Biochemist: A methionine sits among the glutamates of a long loop in our target, a DUF6881 domain-containing protein from Undibacterium. Against it we have a helical minibinder of 78 residues.

Target: MKSKFVDQKLVRNMRYFQVDWLQENDEYPITIFAEIDDEGWEIRKIEVFRDRHKGFAENFEDEGETMLGEKPWPEIEVIVSDDQFKARELSSAEFESEWLKRFENS

Starting binder: MSEERERLREHFAKVAALVEEHGVEDVPEEGLEPRERRIVEKLKRLAANGVDVDSFSLEEIELHVRGDYGWIALLRSQ

Predicted complex (target, then binder):
């Protein structure tokens, strides 16, 4: 038995997050923007570094500075239980705005 | 599992073995494929910024280079 909303919700179940990482090592990002599927896998990711350069990935085969992770994300509540991380959920429009700017230093 | 995923894990395993044998600063660069050289370079940058890379397991190398930061946070809480 299907609900009247099942087909539309099943087609579009991506979630989007901004995660700020409060840490002092310049070789790790200070902000991550991520598109996450319903199983927790990264689909697209942008990393912003303290010197304002960005890395990004949209394909597992990408060989750039930034790579898609090999593991699904844990629940966001687990991530933010570590007080080094602050997170907010984004709309798809907010994420797309950041994605369009991925080539710009921030 | 894709062929590309398996090849990537093999690159990480080779780098991890070399780091274990030589330490990150002394990994011989002859015979490294381009992806393996980039992994070593990332690890060297982490080490220069105070990360104890020589203590990393293969899994830790993968998490830190691939950017699985939620899992890094989870491992630290344990």
């Amino acid at each position: 038995m299907k609900s009247k909303f099942v087909d539309q919700k099943l087609v579009r179940n991506m979630r989007y997050f901004q995660v700020d990482w409060l840490q002092e090592n310049d070789e790790y990002p200070i902000t991550i923007f991520a598109e996450i599927d319903d199983e927790g896998w990264e689909i697209r990711k942008i990393e912003v570094f303290r010197d304002r350069h960005k890395g990004f990935a949209e394909n597992f085969e990408d060989e750039g500075e930034t790579m898609l992770g090999e593991k699904p994300w844990p629940e966001i509540e687990v991530i933010v239980s570590d007080d080094q991380f602050k997170a907010r959920e984004l709309s798809s429009a907010e994420f797309e705005s950041e994605w369009l700017k991925r080539f710009e230093n921030s | 599992m894709s062929e590309e995923r398996e090849r990537l894990r093999e690159h990480f395993a080779k780098v991890a073995a070399l780091v274990e044998e030589h330490g990150v600063e002394d990994v011989p660069e002859e015979g490294l494929e381009p992806r393996e050289r980039r992994i070593v370079e990332k690890l060297k940058r982490l080490a220069a910024n105070g990360v104890d890379v020589d203590s990393f397991s293969l899994e830790e190398i993968e998490l830190h280079v691939r950017g699985d930061y939620g899992w890094i946070a989870l491992l630290r809480s344990q």

Structural biologist: That methionine is the target's M67. All the structures and outcomes here come from computation, and none has been checked by experiment. Each candidate carries replacements in the binder and is compared with the parent sequence, the best design so far.

Biochemist: What consequence do Y69L and A73I have for binding?

Structural biologist: Predicted binding becomes weaker. In the parent's fourth helix, Y69 lies among the target's W21, Y28, P29, I32 and F85 and hydrogen-bonds to E47, while A73 meets D82 and F85. The candidate has no reliable placement. Isoleucine may crowd the alanine's position, but the two effects cannot be separated.

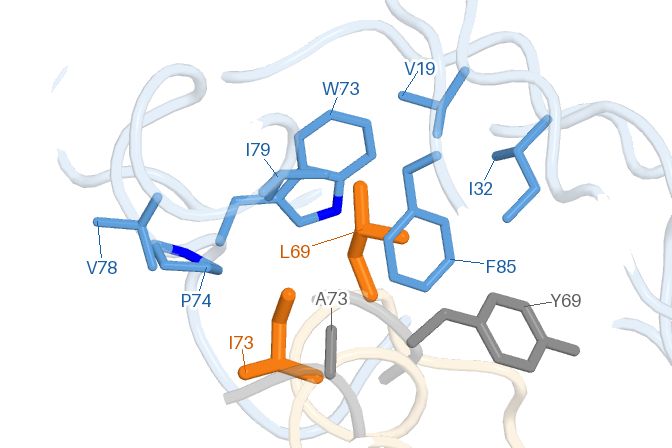
Y69L and A73I near the target's I32, V78 and F85, with old side chains gray, new ones orange and target residues blue. These views use one predicted model apiece and draw its polar contacts as dashes; some don't hold up in repeat predictions, and the text doesn't count them.

Biochemist: Is Y69F with R76Y likely to strengthen binding?

Structural biologist: No, the prediction is that it weakens it, and the docking is uncertain. Phenylalanine lacks the hydroxyl that reaches the target's E47, and tyrosine cannot reproduce R76's salt bridge to the target's D82. Either change could be responsible.

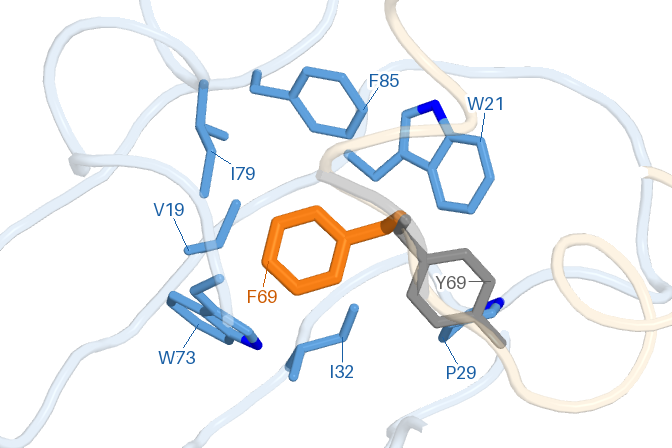
Y69F with the target's W21, P29, I32 and F85.

Biochemist: Is the effect of V51S and R66V on affinity positive, negative or null?

Structural biologist: Negative in the model, with no dependable pose. V51, in a loop, only grazes the target's N25 and Y28. R66, in the third helix, runs along the target's F60, M67 and G69, hydrogen-bonds to the L68 backbone and pairs with E70. Valine has neither that reach nor that charge, so I suspect R66V more.

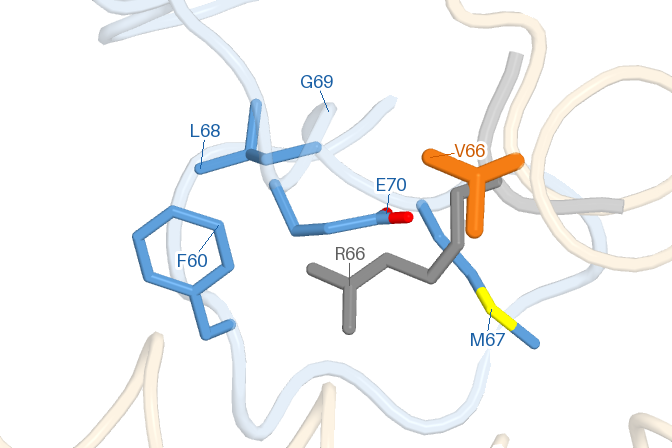
R66V beside the target's F60, M67, L68, G69 and E70.

Biochemist: What is the net effect of R5L with V51Q?

Structural biologist: A large predicted loss in binding. R5, in the first helix, rests against the target's F60 and E70. Leucine might suit the ring but offers the acid nothing, and glutamine adds polar bulk at 51. With the arrangement unresolved, that remains conjecture.

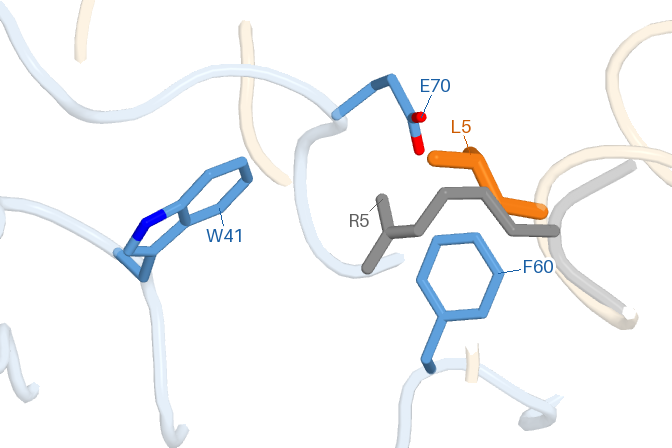
R5L laid onto the parent's pose, with the target's W41, F60 and E70.

Biochemist: In the model, do L46D and E59D tighten or loosen the complex?

Structural biologist: They loosen it greatly, leaving no trustworthy pose. L46, in the second helix, covers the target's E27 and Y28, so aspartate would put one acid beside another. Shortening E59, in the third helix, may also strain its salt bridge to the target's K71.

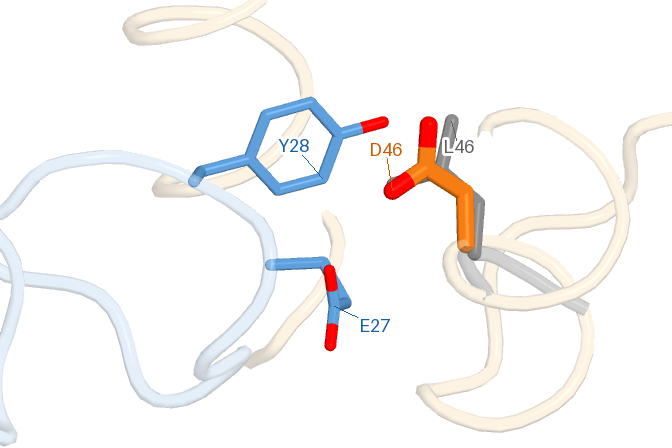
L46D laid onto the parent's pose, beside the target's E27 and Y28.

Biochemist: Might the candidate with D68Q and Y69L be expected to bind more poorly?

Structural biologist: No, it should bind better, by prediction, and it becomes the parent sequence. In the binder's loop, Q68 keeps the aspartate's hydrogen bonds to the backbone of the target's E70 and K71, without bringing negative charge to an acidic surface. L69 still touches the target's W21, I32 and F85, though the E47 bond goes. The binder's K42 also gains a salt bridge to E27. Since Y69L appeared in a losing pair earlier, its companion evidently matters.

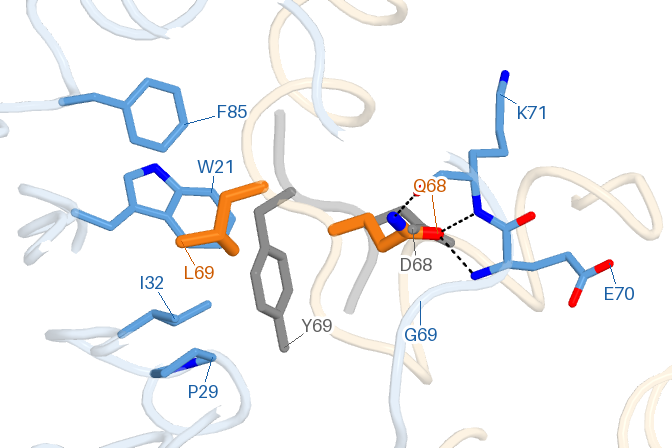
D68Q and Y69L with the target's W21, I32, E70, K71 and F85.

Biochemist: What does E4A do to binding?

Structural biologist: Binding is predicted to become much stronger, and this replacement acts alone. E4, in the first helix, sits close to the target's E61, like charge against like. Alanine touches both E61 and F60, and the binder's L69 now reaches the target's P29. Relief of repulsion is the likely reason. E4A joins the parent sequence.

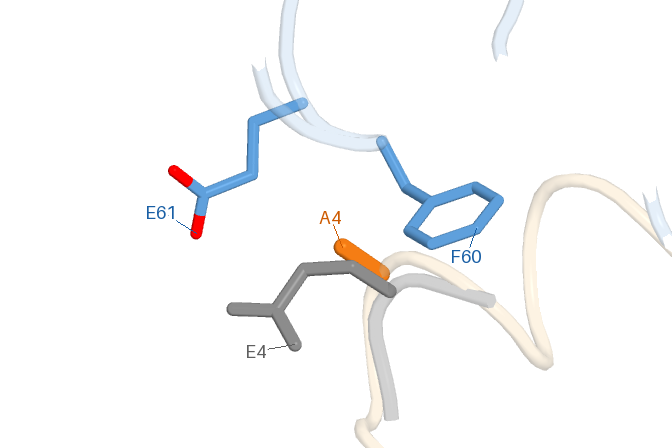
E4A next to the target's F60 and E61.

Biochemist: Are L8M and I72D likely to strengthen binding?

Structural biologist: No, they probably weaken it severely, going by the model. L8, in the first helix, leans on the target's M67, whereas methionine there meets F60 instead. In the fourth helix, I72 skims the target's Y28 and D72 skims K71. The binder's H64 and L69 also lose their packing against Y28 and P29. Lost nonpolar contact and the added acid could both contribute.

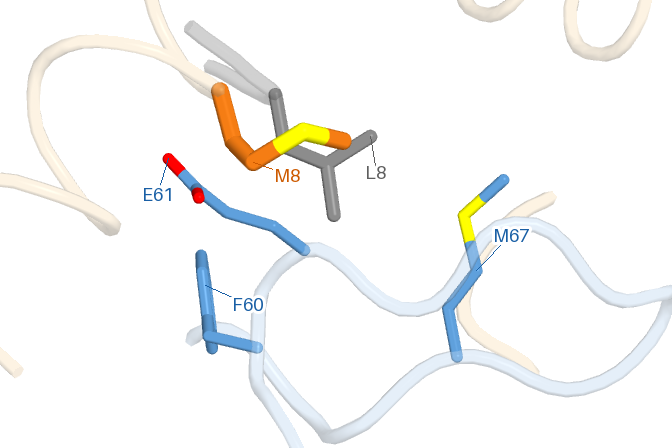
L8M with the target's F60, E61 and M67.

Biochemist: Do L8A and R38K have a positive, negative or null effect on affinity?

Structural biologist: Strongly negative, as computed. A8 touches the target's F60 instead of M67, and the binder's F12 loses M67 too. In the second helix, K38 stays against the target's E63 but lacks arginine's hydrogen bond to its backbone. Uncovering M67 may be costly, although the lysine confounds that reading.

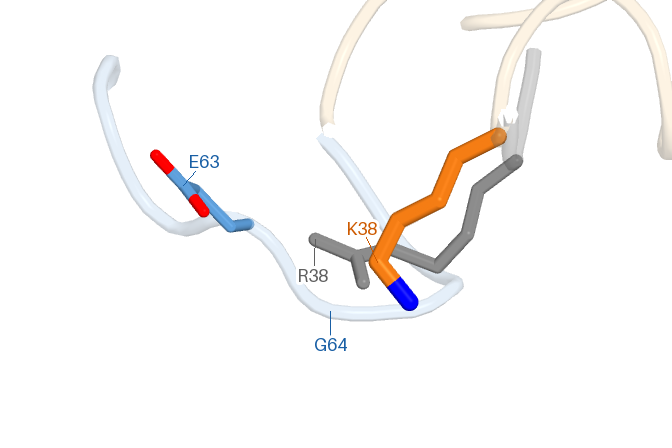
R38K near the target's E63 and G64.

Biochemist: What is the net result of putting L8P and K42I into the parent sequence?

Structural biologist: A heavy predicted loss, with no credible docking. Proline tends to disrupt a helix, here just where L8 meets the target's M67. In the second helix, K42 binds both the backbone and the carboxylate of the target's E27, and an isoleucine side chain can do neither.

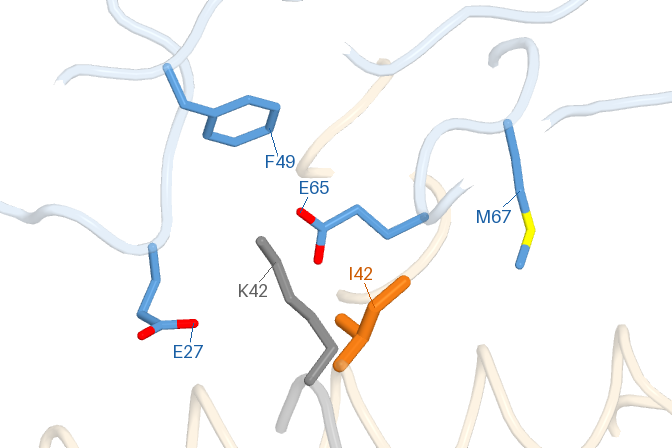
K42I with the target's E27, F49, E65 and M67.

Biochemist: Do Q68K and R76E tighten or loosen the modelled complex?

Structural biologist: They loosen it considerably, and the binder shifts. Q68's hydrogen bonds to the backbone of the target's E70 and K71 disappear, K68 merely brushes Y28, and the binder's L69 leaves W21. R76 is by now marginal, and E76 finds no lasting partner. The lost backbone bonds seem the likelier cause, so positive charge may not help everywhere on this acidic target.

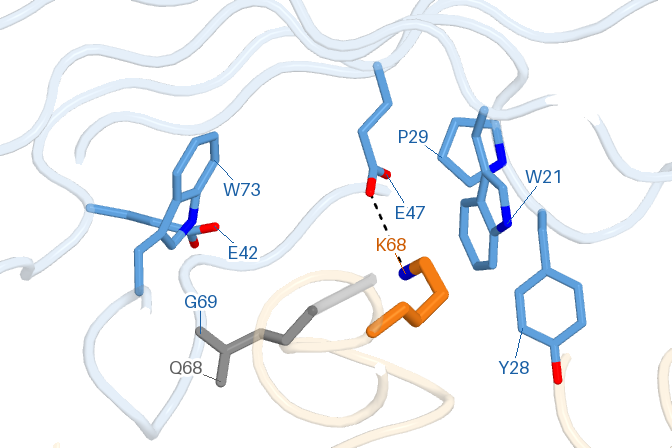
Q68K with the target's W21, Y28, P29 and G69.

Biochemist: Might R35K with E62Y be expected to bind more poorly?

Structural biologist: Yes, far poorer binding is expected. R35, in the second helix, hydrogen-bonds to the backbone of the target's F60 and D62, while lysine hardly reaches that loop. Y62, in the third helix, touches the target's E70 as the glutamate does, but the binder's L8 loses M67. Arginine's branched head may matter beyond its charge.

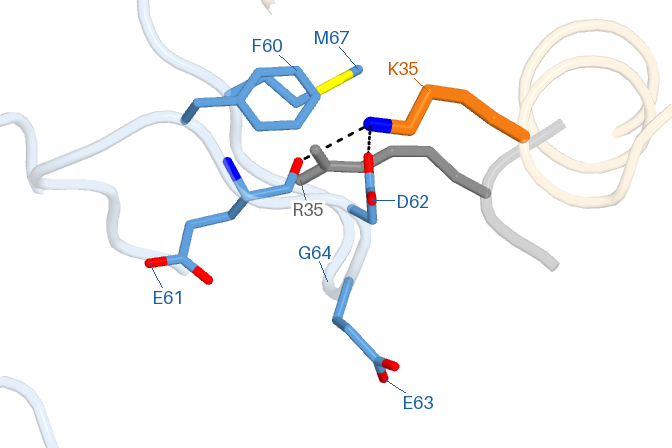
R35K facing the target's loop from F60 to G64.

Biochemist: And what consequence does R35K have when paired with K42L?

Structural biologist: Predicted binding becomes much weaker, and the model cannot place the binder with confidence. The parent's bonds from R35 to the target's F60 and D62, and from K42 to E27, are all at risk. The second helix may be losing its hold on both loops.

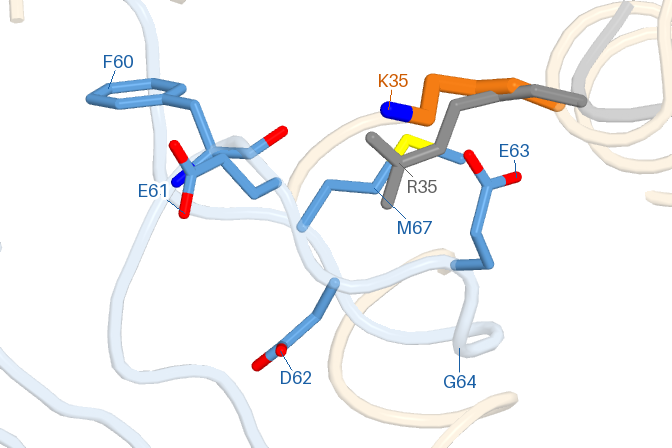
R35K laid onto the parent's pose, near the target's F60, D62 and E63.

Biochemist: Is K42E with E62D likely to strengthen binding?

Structural biologist: No, it is predicted to weaken it sharply, with no settled pose. Glutamate at 42 would face the target's E27, turning attraction into repulsion. Aspartate at 62 keeps a negative charge near the target's E70. The charge reversal is my main suspect.

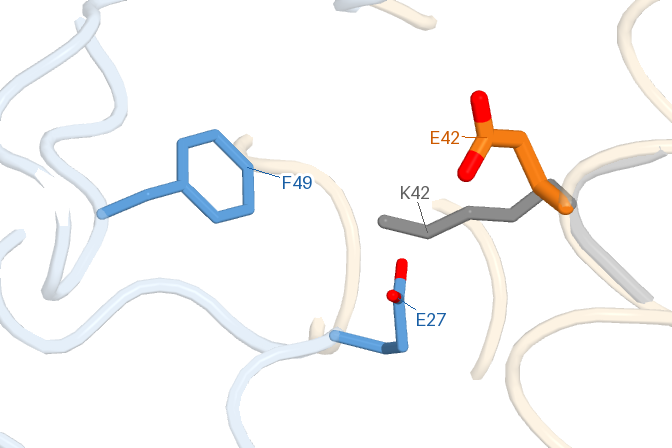
K42E laid onto the parent's pose, with the target's E27 and F49.

Biochemist: Is the effect of K42R and R45M on affinity positive, negative or null?

Structural biologist: The computed effect is very negative. R42 keeps the hydrogen bond to the backbone of the target's E27, and M45, a turn along the helix, still lies against that residue. However, both positions lose their salt bridges to it, and the binder's R38 loses the E63 backbone. Leaving E27 without a charged partner plausibly hurts.

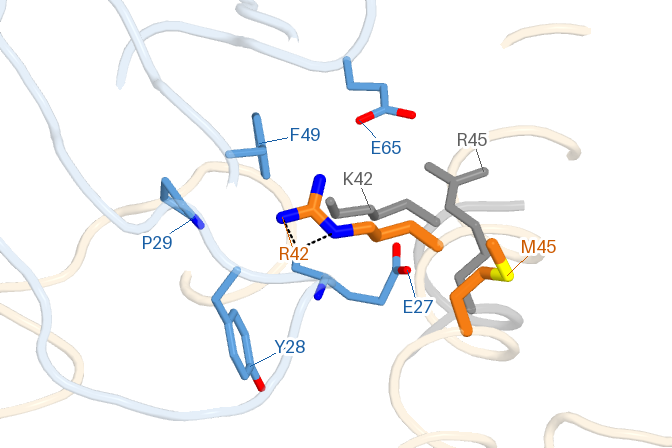
K42R and R45M around the target's E27, Y28 and P29.

Biochemist: What is the net effect of R66Y with L69D?

Structural biologist: A major predicted loss, and the pose is unreliable. Tyrosine cannot supply R66's salt bridge to the target's E70. Aspartate would put a charge where L69 nestles among the target's W21, P29, I32 and F85. Either could be enough.

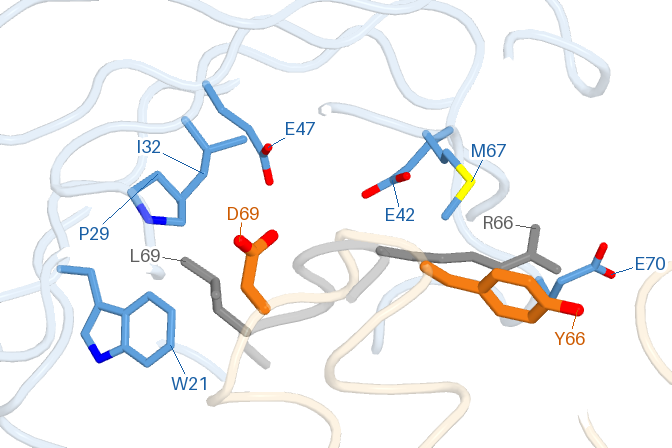
R66Y and L69D with the target's W21, P29, I32, M67 and E70.

Biochemist: In the model, do N49S and E62Q tighten or loosen the complex?

Structural biologist: They tighten it, and both are kept. At the end of the second helix, S49 hydrogen-bonds to the target's N25, which asparagine only touches in the parent. Q62 stays against the target's E70 without the like charge. Either may help. The binder's K42 loses its salt bridge to E27 and L46 its contact there, so neither appears indispensable.

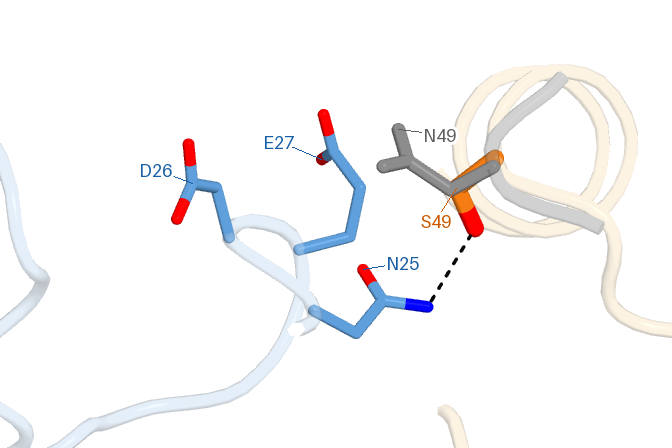
N49S beside the target's N25, D26 and E27.

Biochemist: Which design comes out best overall?

Structural biologist: That last candidate, carrying E4A, N49S, E62Q, D68Q and Y69L. It is predicted to bind far better than the starting design, with a confidently modelled interface.

Final binder: MSEARERLREHFAKVAALVEEHGVEDVPEEGLEPRERRIVEKLKRLAASGVDVDSFSLEEIQLHVRGQLGWIALLRSQ

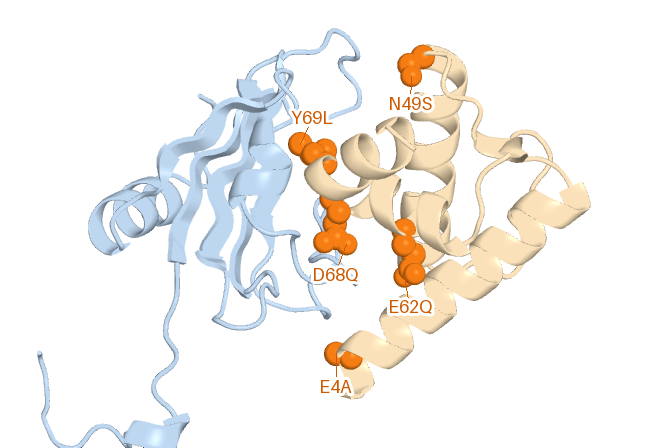
The final complex, with the target pale blue, the binder pale orange and side chains that differ from the start as orange spheres.

Biochemist: So what does this target want from a binder?

Structural biologist: The predictions favor nonpolar cover for its hydrophobic patches: the binder's L8, F12, I39 and V65 around the target's M67, L69 against W21, P29, I32 and F85, and L46 on Y28. Small A73 meets the target's F85, and W71 lies on P74.

Its acidic loops suit long basic side chains: the binder's R5, R9 and R66 at E70, K42 and R45 at E27, and R35 and R38 along the backbone from F60 to E63. Neutral polar residues fit at 49, 62 and 68, with Q68 bonding to target backbone. Most of this rests on modelled contacts and paired replacements, and only E4A is isolated.

The predictions argue against acids facing the target's E61, E27 or E70, charge in the hydrophobic patch at binder position 69, and giving up the leucine at 8. They also caution against swapping arginine and lysine at 35, 38 or 42, where the same charge need not make the same bonds.